Target: DUF2442 domain-containing protein from Pseudomonadota

Target sequence: MCACSVLADWKLAVTFNDGLSGMVDMCTLVHQDNAGVFKPLRDVAFFESAYLEYGAVTWPNGADISPLAMYKAIKRDGIWQGDDELC

Starting nanobody (VHH): QVQLQESGGGLVQAGGSLRLSCAASGSSSNILWMGWYRQAPGKQREFVAISIGEHEDYAGSVKGRFTISRDNAKNTVYLQMNSLEPEDTAVYYCNVLSGGEEYWGQGTQVTVSA

Computed backbone of the complex, before any changes:
């Protein structure tokens, strides 16, 4: 089971069932030109509406993030983040 | 199973400092993250600071003024609050994730007078 807590600046704290924990920095993903389904997350109140659905962090518009991709990045780096420094 | 004891709140003049403490006790030995949230009258609870792994993060409104620190041997998290402003007046809650379960303190009042 994954636990998720909303921080600030489009960041989350997450933990996985094996106890691995880390940060998710969505600032670049949300603000890039081709944000797609993540564009509504630019609204802080909407970003704060994140919940867990089947172990994935999910937003009411159906946007979600792969738990496996998040786990691999956090295990490697302690943080999942975009490549660009838009923030 | 985890009990949280918060302390260090009180009344302080603007520009002053306070240090909050939150000690976690009980049967859990695997604390994954520790942090602070606050709630001002008539407002929603907001994030203040977190310590998770080797990372720390702060709300923008407190960066440079507040410092989170952690004593893993005592399972205690601290919040050093400097240059306090009346807008920092709130009930401050300790938040701890241990053993996959989330725990909250009862809160400690911080009041900053002009």
């Amino acid at each position: 089971m994954c636990a998720c807590s909303v921080l600030a600046d489009w960041k989350l704290a997450v933990t996985f069932n094996d106890g691995l924990s880390g940060m998710v920095d969505m600032c670049t993903l949300v603000h890039q030109d081709n944000a797609g389904v993540f564009k509504p997350l630019r609204d802080v109140a909407f970003f704060e509406s994140a919940y867990l659905e089947y172990g994935a962090v999910t937003w009411p518009n159906g946007a979600d993030i792969s738990p496996l991709a998040m786990y691999k990045a956090i295990k490697r780096d302690g943080i999942w983040q975009g490549d660009d420094e838009l923030c | 199973q985890v009990q949280l004891q918060e302390s260090g709140g009180g009344l302080v003049q603007a520009g002053g400092s306070l240090r909050l403490s939150c000690a976690a006790s009980g049967s859990s030995s695997n604390i994954l993250w520790m942090g602070w949230y606050r709630q001002a009258p008539g407002k929603q609870r907001e994030f203040v600071a977190i310590s998770i792994g080797e990372h720390e993060d702060y709300a923008g409104s407190v960066k440079g003024r507040f410092t989170i620190s952690r004593d893993n041997a005592k399972n205690t998290v601290y919040l050093q609050m400097n240059s306090l402003e009346p807008e920092d007046t709130a009930v401050y809650y300790c938040n701890v994730l241990s053993g996959g379960e989330e725990y909250w303190g009862q809160g400690t009042q911080v009041t900053v007078s002009a």

All structures and outcomes here are computed predictions, not laboratory measurements.

## Candidate 1

Problem: What does reversing a charge in the binder's CDR2 loop with E54R do?

Solution: Predicted affinity is lower, so E54 stays. Neither the starting design nor this candidate can be placed reliably on the target, so contacts cannot explain the drop.

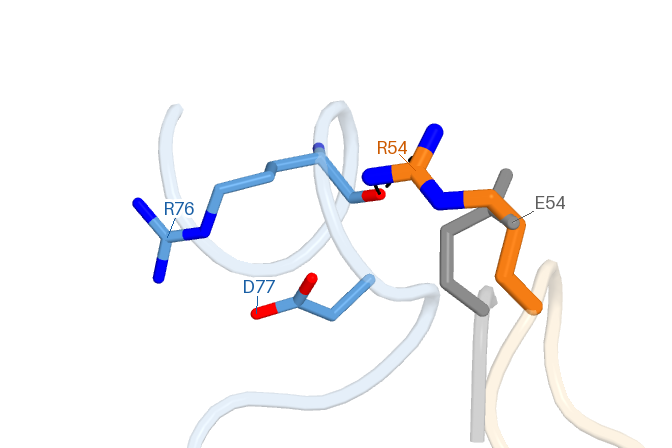
E54R near target R76 and D77, with the old binder laid onto the new pose (old side chain gray, new orange, target residues blue). Dashes in these pictures mark polar contacts in a single prediction; the description keeps to bonds found in a majority of the models.

## Candidate 2

Problem: How does D57E, which lengthens an acidic CDR2 side chain, fare?

Solution: It lowers predicted affinity and is dropped. Glutamate holds the same charge one carbon farther out, but what it meets is uncertain, as neither version docks convincingly.

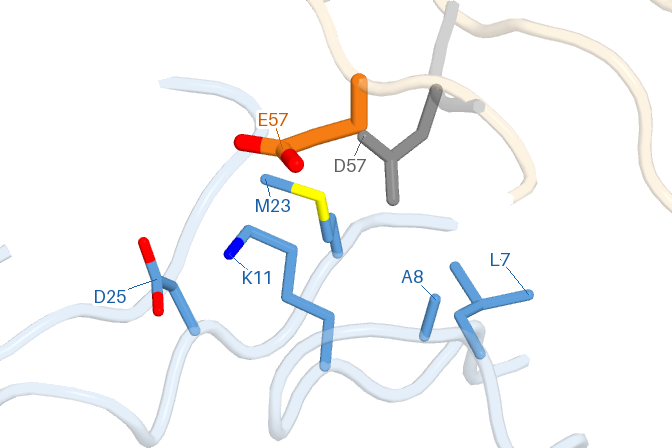
D57E with target L7, A8, K11, M23 and D25.

## Candidate 3

Problem: What comes of adding an aromatic ring to CDR2 with A59F?

Solution: Predicted affinity falls, and the small alanine remains. The binding geometry is unresolved with either residue, leaving the cause open.

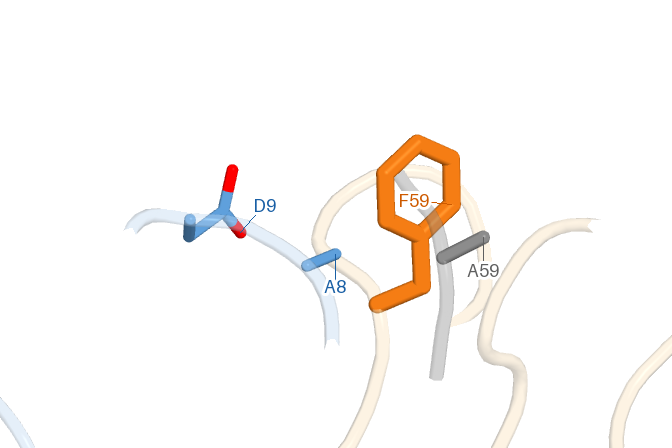
A59F beside target A8 and D9.

## Candidate 4

Problem: What happens when L32Y puts tyrosine in CDR1?

Solution: The candidate has lower predicted affinity. The larger, hydroxyl-bearing side chain brings no dependable pose to interpret, and the starting sequence remains the working design.

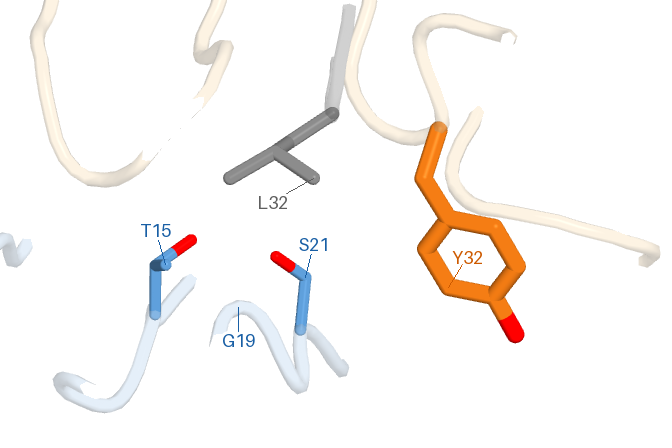
L32Y with target T15, G19 and S21.

## Candidate 5

Problem: How does H55M, trading a polar ring for a flexible chain, affect CDR2?

Solution: Predicted affinity is higher, and H55M enters the working design. The binder now has a credible pose, with M55 against target M23, G78 and I79. Methionine probably suits this largely nonpolar patch better than histidine does.

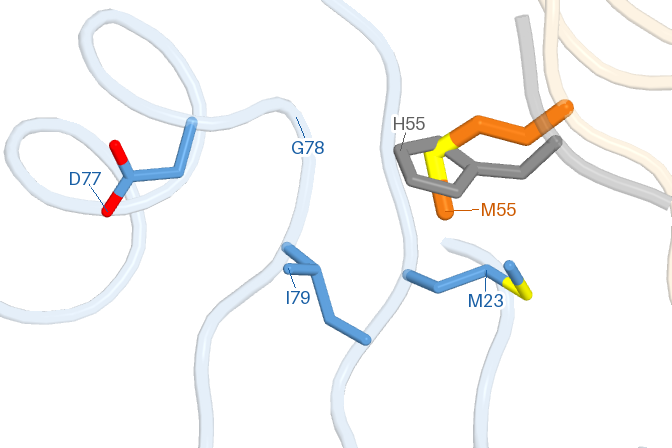
H55M with target M23, D77, G78 and I79.

## Candidate 6

Problem: Does moving a side-chain branch with L97I matter in CDR3?

Solution: Predicted affinity is far lower, so L97 stays. Leucine rests against target A3 and T15, whereas with isoleucine the whole pose becomes uncertain. The two are equal in size, which suggests that shape matters here.

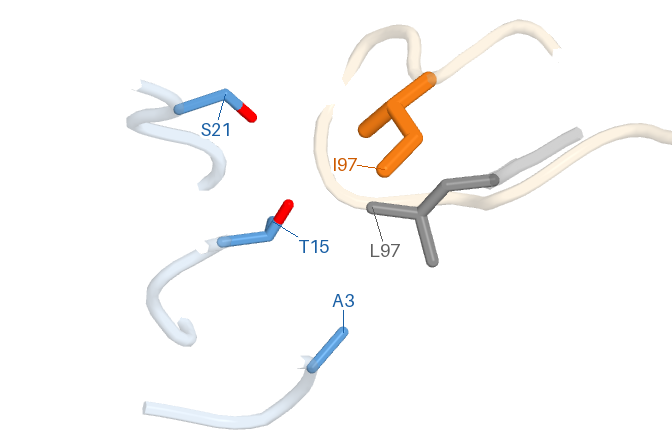
L97I with target A3, T15 and S21.

## Candidate 7

Problem: What follows when E56I makes an acidic CDR2 position hydrophobic?

Solution: Predicted affinity is essentially unchanged, and the edit is not kept. Neither side chain holds a consistent contact with the target, which may be why such different chemistry is tolerated.

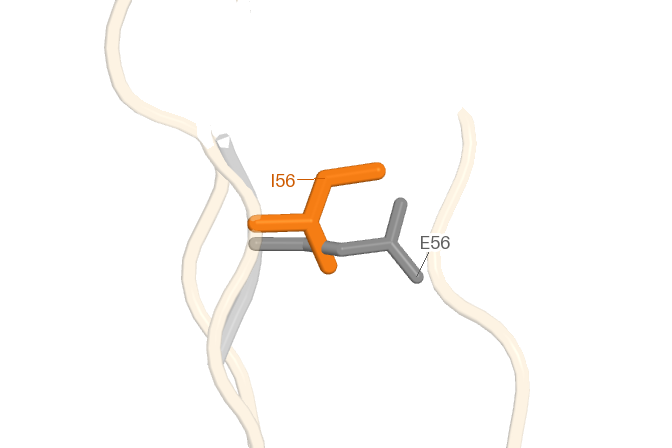
E56I, with no target residue close enough to draw.

## Candidate 8

Problem: What is the effect of removing a CDR2 side chain with I52G?

Solution: Predicted affinity drops sharply, and I52 is retained. Isoleucine lies against target S21 and G22, while the glycine version has no trustworthy placement. Losing that nonpolar cover, and perhaps loosening the loop, could account for the drop.

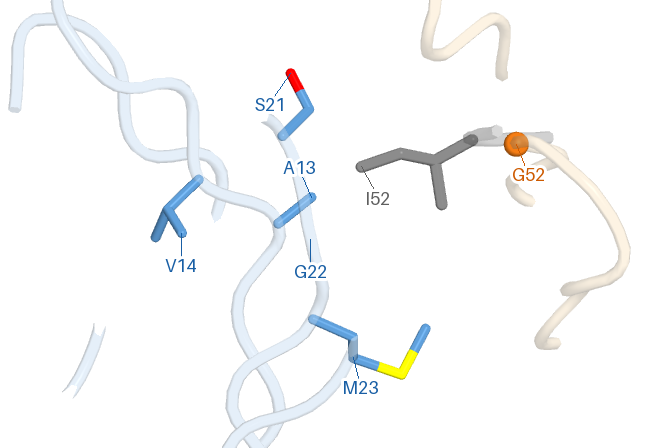
I52G with target A13, V14, S21, G22 and M23.

## Candidate 9

Problem: How does M55F, a bulkier hydrophobic choice in CDR2, compare?

Solution: Its predicted affinity is much lower, so M55 stays. Methionine's fit against target M23, G78 and I79 gives way to an unresolved pose. As histidine also trails methionine, this patch seems to prefer a flexible chain to a rigid ring.

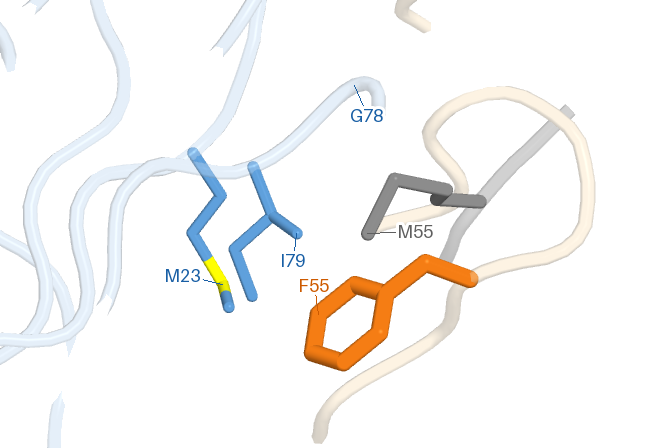
M55F with target M23, G78 and I79.

## Candidate 10

Problem: What does giving CDR2 an amide side chain with G53N do?

Solution: It raises predicted affinity and is carried forward. Glycine makes no lasting contact, but asparagine hydrogen-bonds to the backbone of target S21. This plausibly secures the same stretch of strand that binder I52 covers.

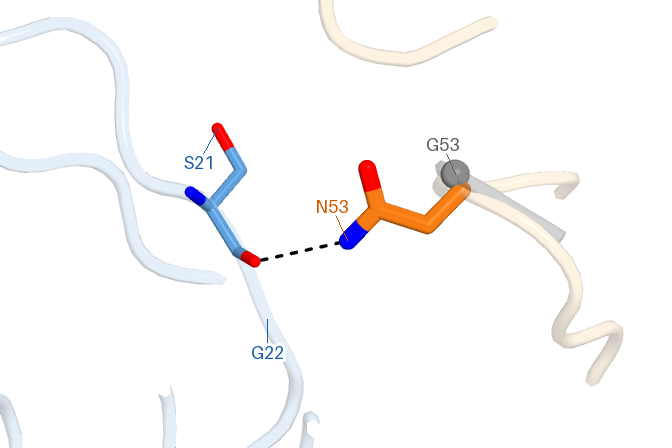
G53N beside target S21 and G22.

## Candidate 11

Problem: How does adding a hydrophobic side chain to CDR3 with G100L turn out?

Solution: Predicted affinity holds about level, and the working design keeps G100. Glycine only grazes target C2, while leucine sits against it. The fuller contact brings no evident net benefit.

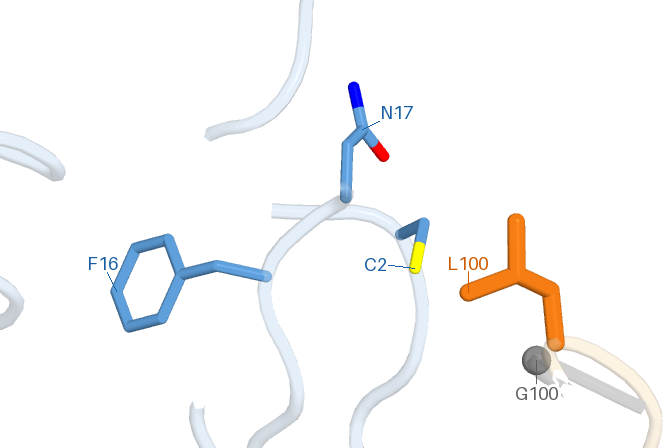
G100L with target C2, F16 and N17.

## Candidate 12

Problem: What happens when L32D replaces a CDR1 leucine with a short acid?

Solution: The result is higher predicted affinity, and D32 joins the working design. Leucine simply leans on target T15. Aspartate preserves that contact and adds hydrogen bonds to target T15 and S21. These hydroxyl-bearing residues appear to favor a compact polar partner, consistent with the earlier result for bulky tyrosine.

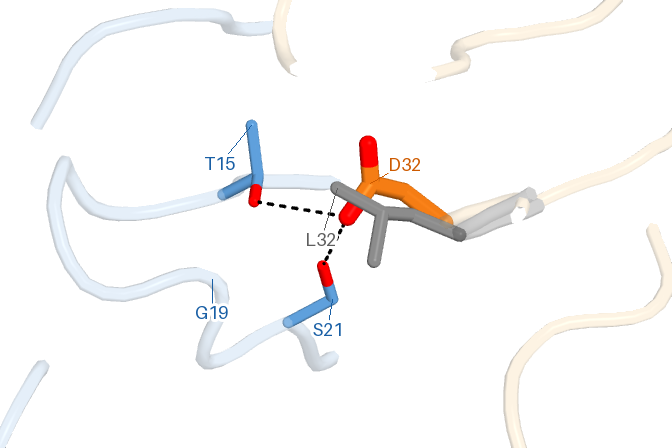
L32D with target T15, G19 and S21.

## Candidate 13

Problem: What does D57Y, exchanging a CDR2 charge for an aromatic ring, bring?

Solution: Predicted affinity is lower, so D57 remains. Aspartate touches target K11 and forms a salt bridge with it. Tyrosine hydrogen-bonds to target D9 and K11 and lies against K11 and M23, but these contacts apparently do not make up for the lost charge pair.

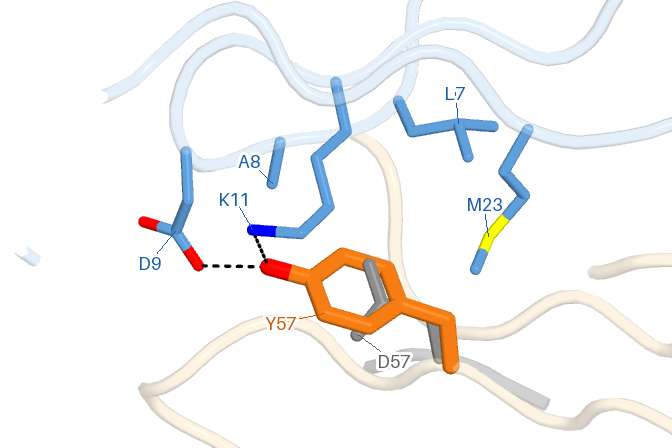
D57Y with target L7, A8, D9, K11 and M23.

## Candidate 14

Problem: How does shortening a CDR3 side chain with L97V fare?

Solution: Predicted affinity rises, and V97 is adopted. Valine only brushes target A3 and T15, where leucine makes fuller contact, and binder Y37 loses its hydrogen bond to target S5. These losses do not explain the gain. Valine branches at the same carbon as isoleucine, so its advantage may lie in being smaller.

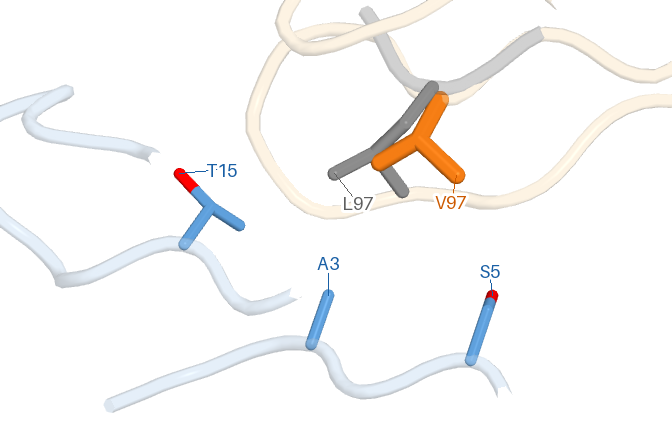
L97V with target A3, S5 and T15.

## Candidate 15

Problem: What does G100L do in CDR3 now that the binder carries D32 and V97?

Solution: Predicted affinity is far lower, and G100 stays. Glycine skims target C2, A3 and T15, whereas leucine presses on C2 and N17. Binder W33 also gains contact with target S21, and binder E102 a hydrogen bond to target S5. The added contacts leave the drop unexplained, though the intervening edits may have left the loop less room for leucine.

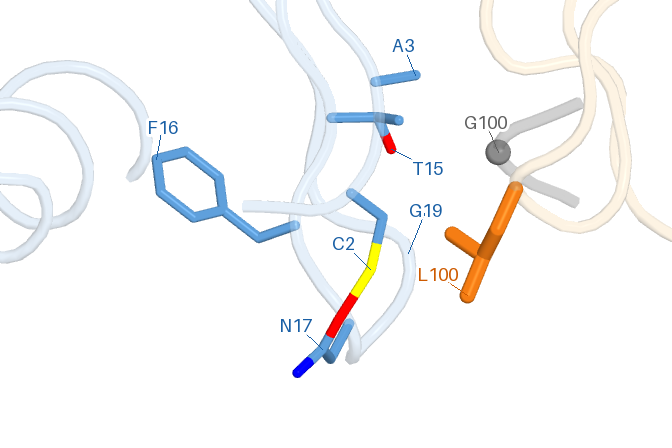
G100L with target C2, A3, T15, F16, N17 and G19.

## Candidate 16

Problem: What comes of M55I, which puts a branched hydrophobic side chain in CDR2?

Solution: The edit lowers predicted affinity and is set aside. Methionine now contacts only target M23, while isoleucine reaches G78 too. Binder D32 gains a hydrogen bond to target S21, and target M23 gains contact with binder D57 but loses it with binder I52. The stiffer side chain may disturb neighboring packing, in keeping with a preference for flexibility here.

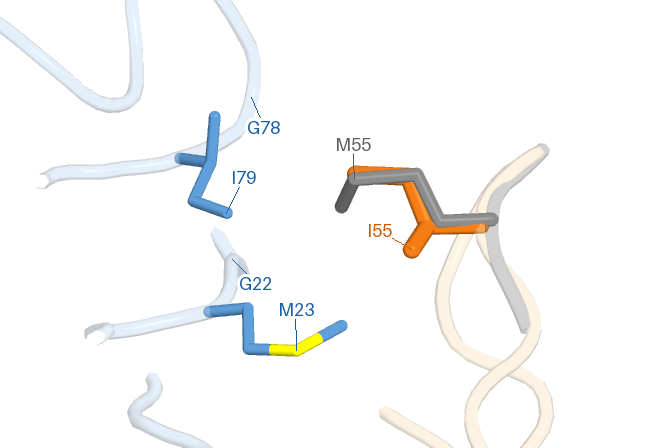
M55I with target G22, M23, G78 and I79.

## What the target wants

The best design combines L32D, G53N, H55M and L97V. Its predicted affinity is far higher than the starting design's, and its interface is modelled with confidence.

Final sequence: QVQLQESGGGLVQAGGSLRLSCAASGSSSNIDWMGWYRQAPGKQREFVAISINEMEDYAGSVKGRFTISRDNAKNTVYLQMNSLEPEDTAVYYCNVVSGGEEYWGQGTQVTVSA

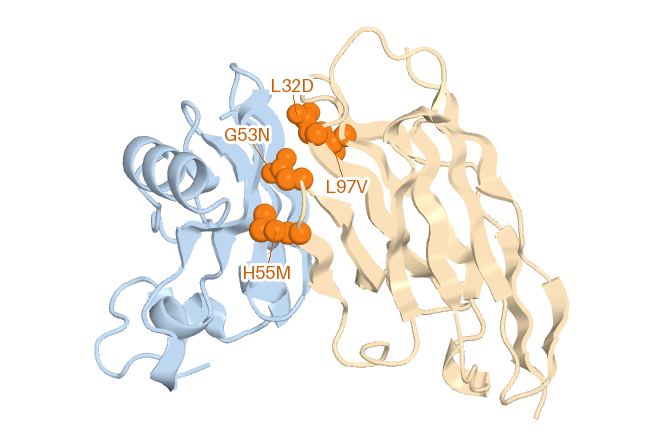
The whole final complex, with the target pale blue, the binder pale orange and side chains that differ from the start as orange spheres.

The predictions favor a binder that covers the target's strands with aromatic and aliphatic side chains. Binder W33 spans target A3, S5, A13, V14 and T15. Binder F47, in the framework, meets target L7 and A8, and binder I50 shares L7. Binder Y37 adds a hydrogen bond to the backbone of target V6. These four positions are never edited, so their roles rest on modelled contacts alone. Binder I52 covers target S21, G22 and M23, and methionine is the preferred residue tried at binder position 55, beside target M23.

Short polar side chains are favored around this packing: binder D32 for target T15 and, through a backbone hydrogen bond, S21; binder N53 for the backbone of target S21; and binder D57 for a salt bridge with target K11. In CDR3, the predictions favor the modest size of V97 and, in this final setting, G100.

They argue against removing the side chain at binder position 52, placing a ring or isoleucine at 55, using tyrosine at 32 or isoleucine at 97, and replacing D57 with tyrosine or even glutamate. Extra contacts alone are a poor guide to predicted affinity, which seems to depend more on matching shape and chemistry at each position.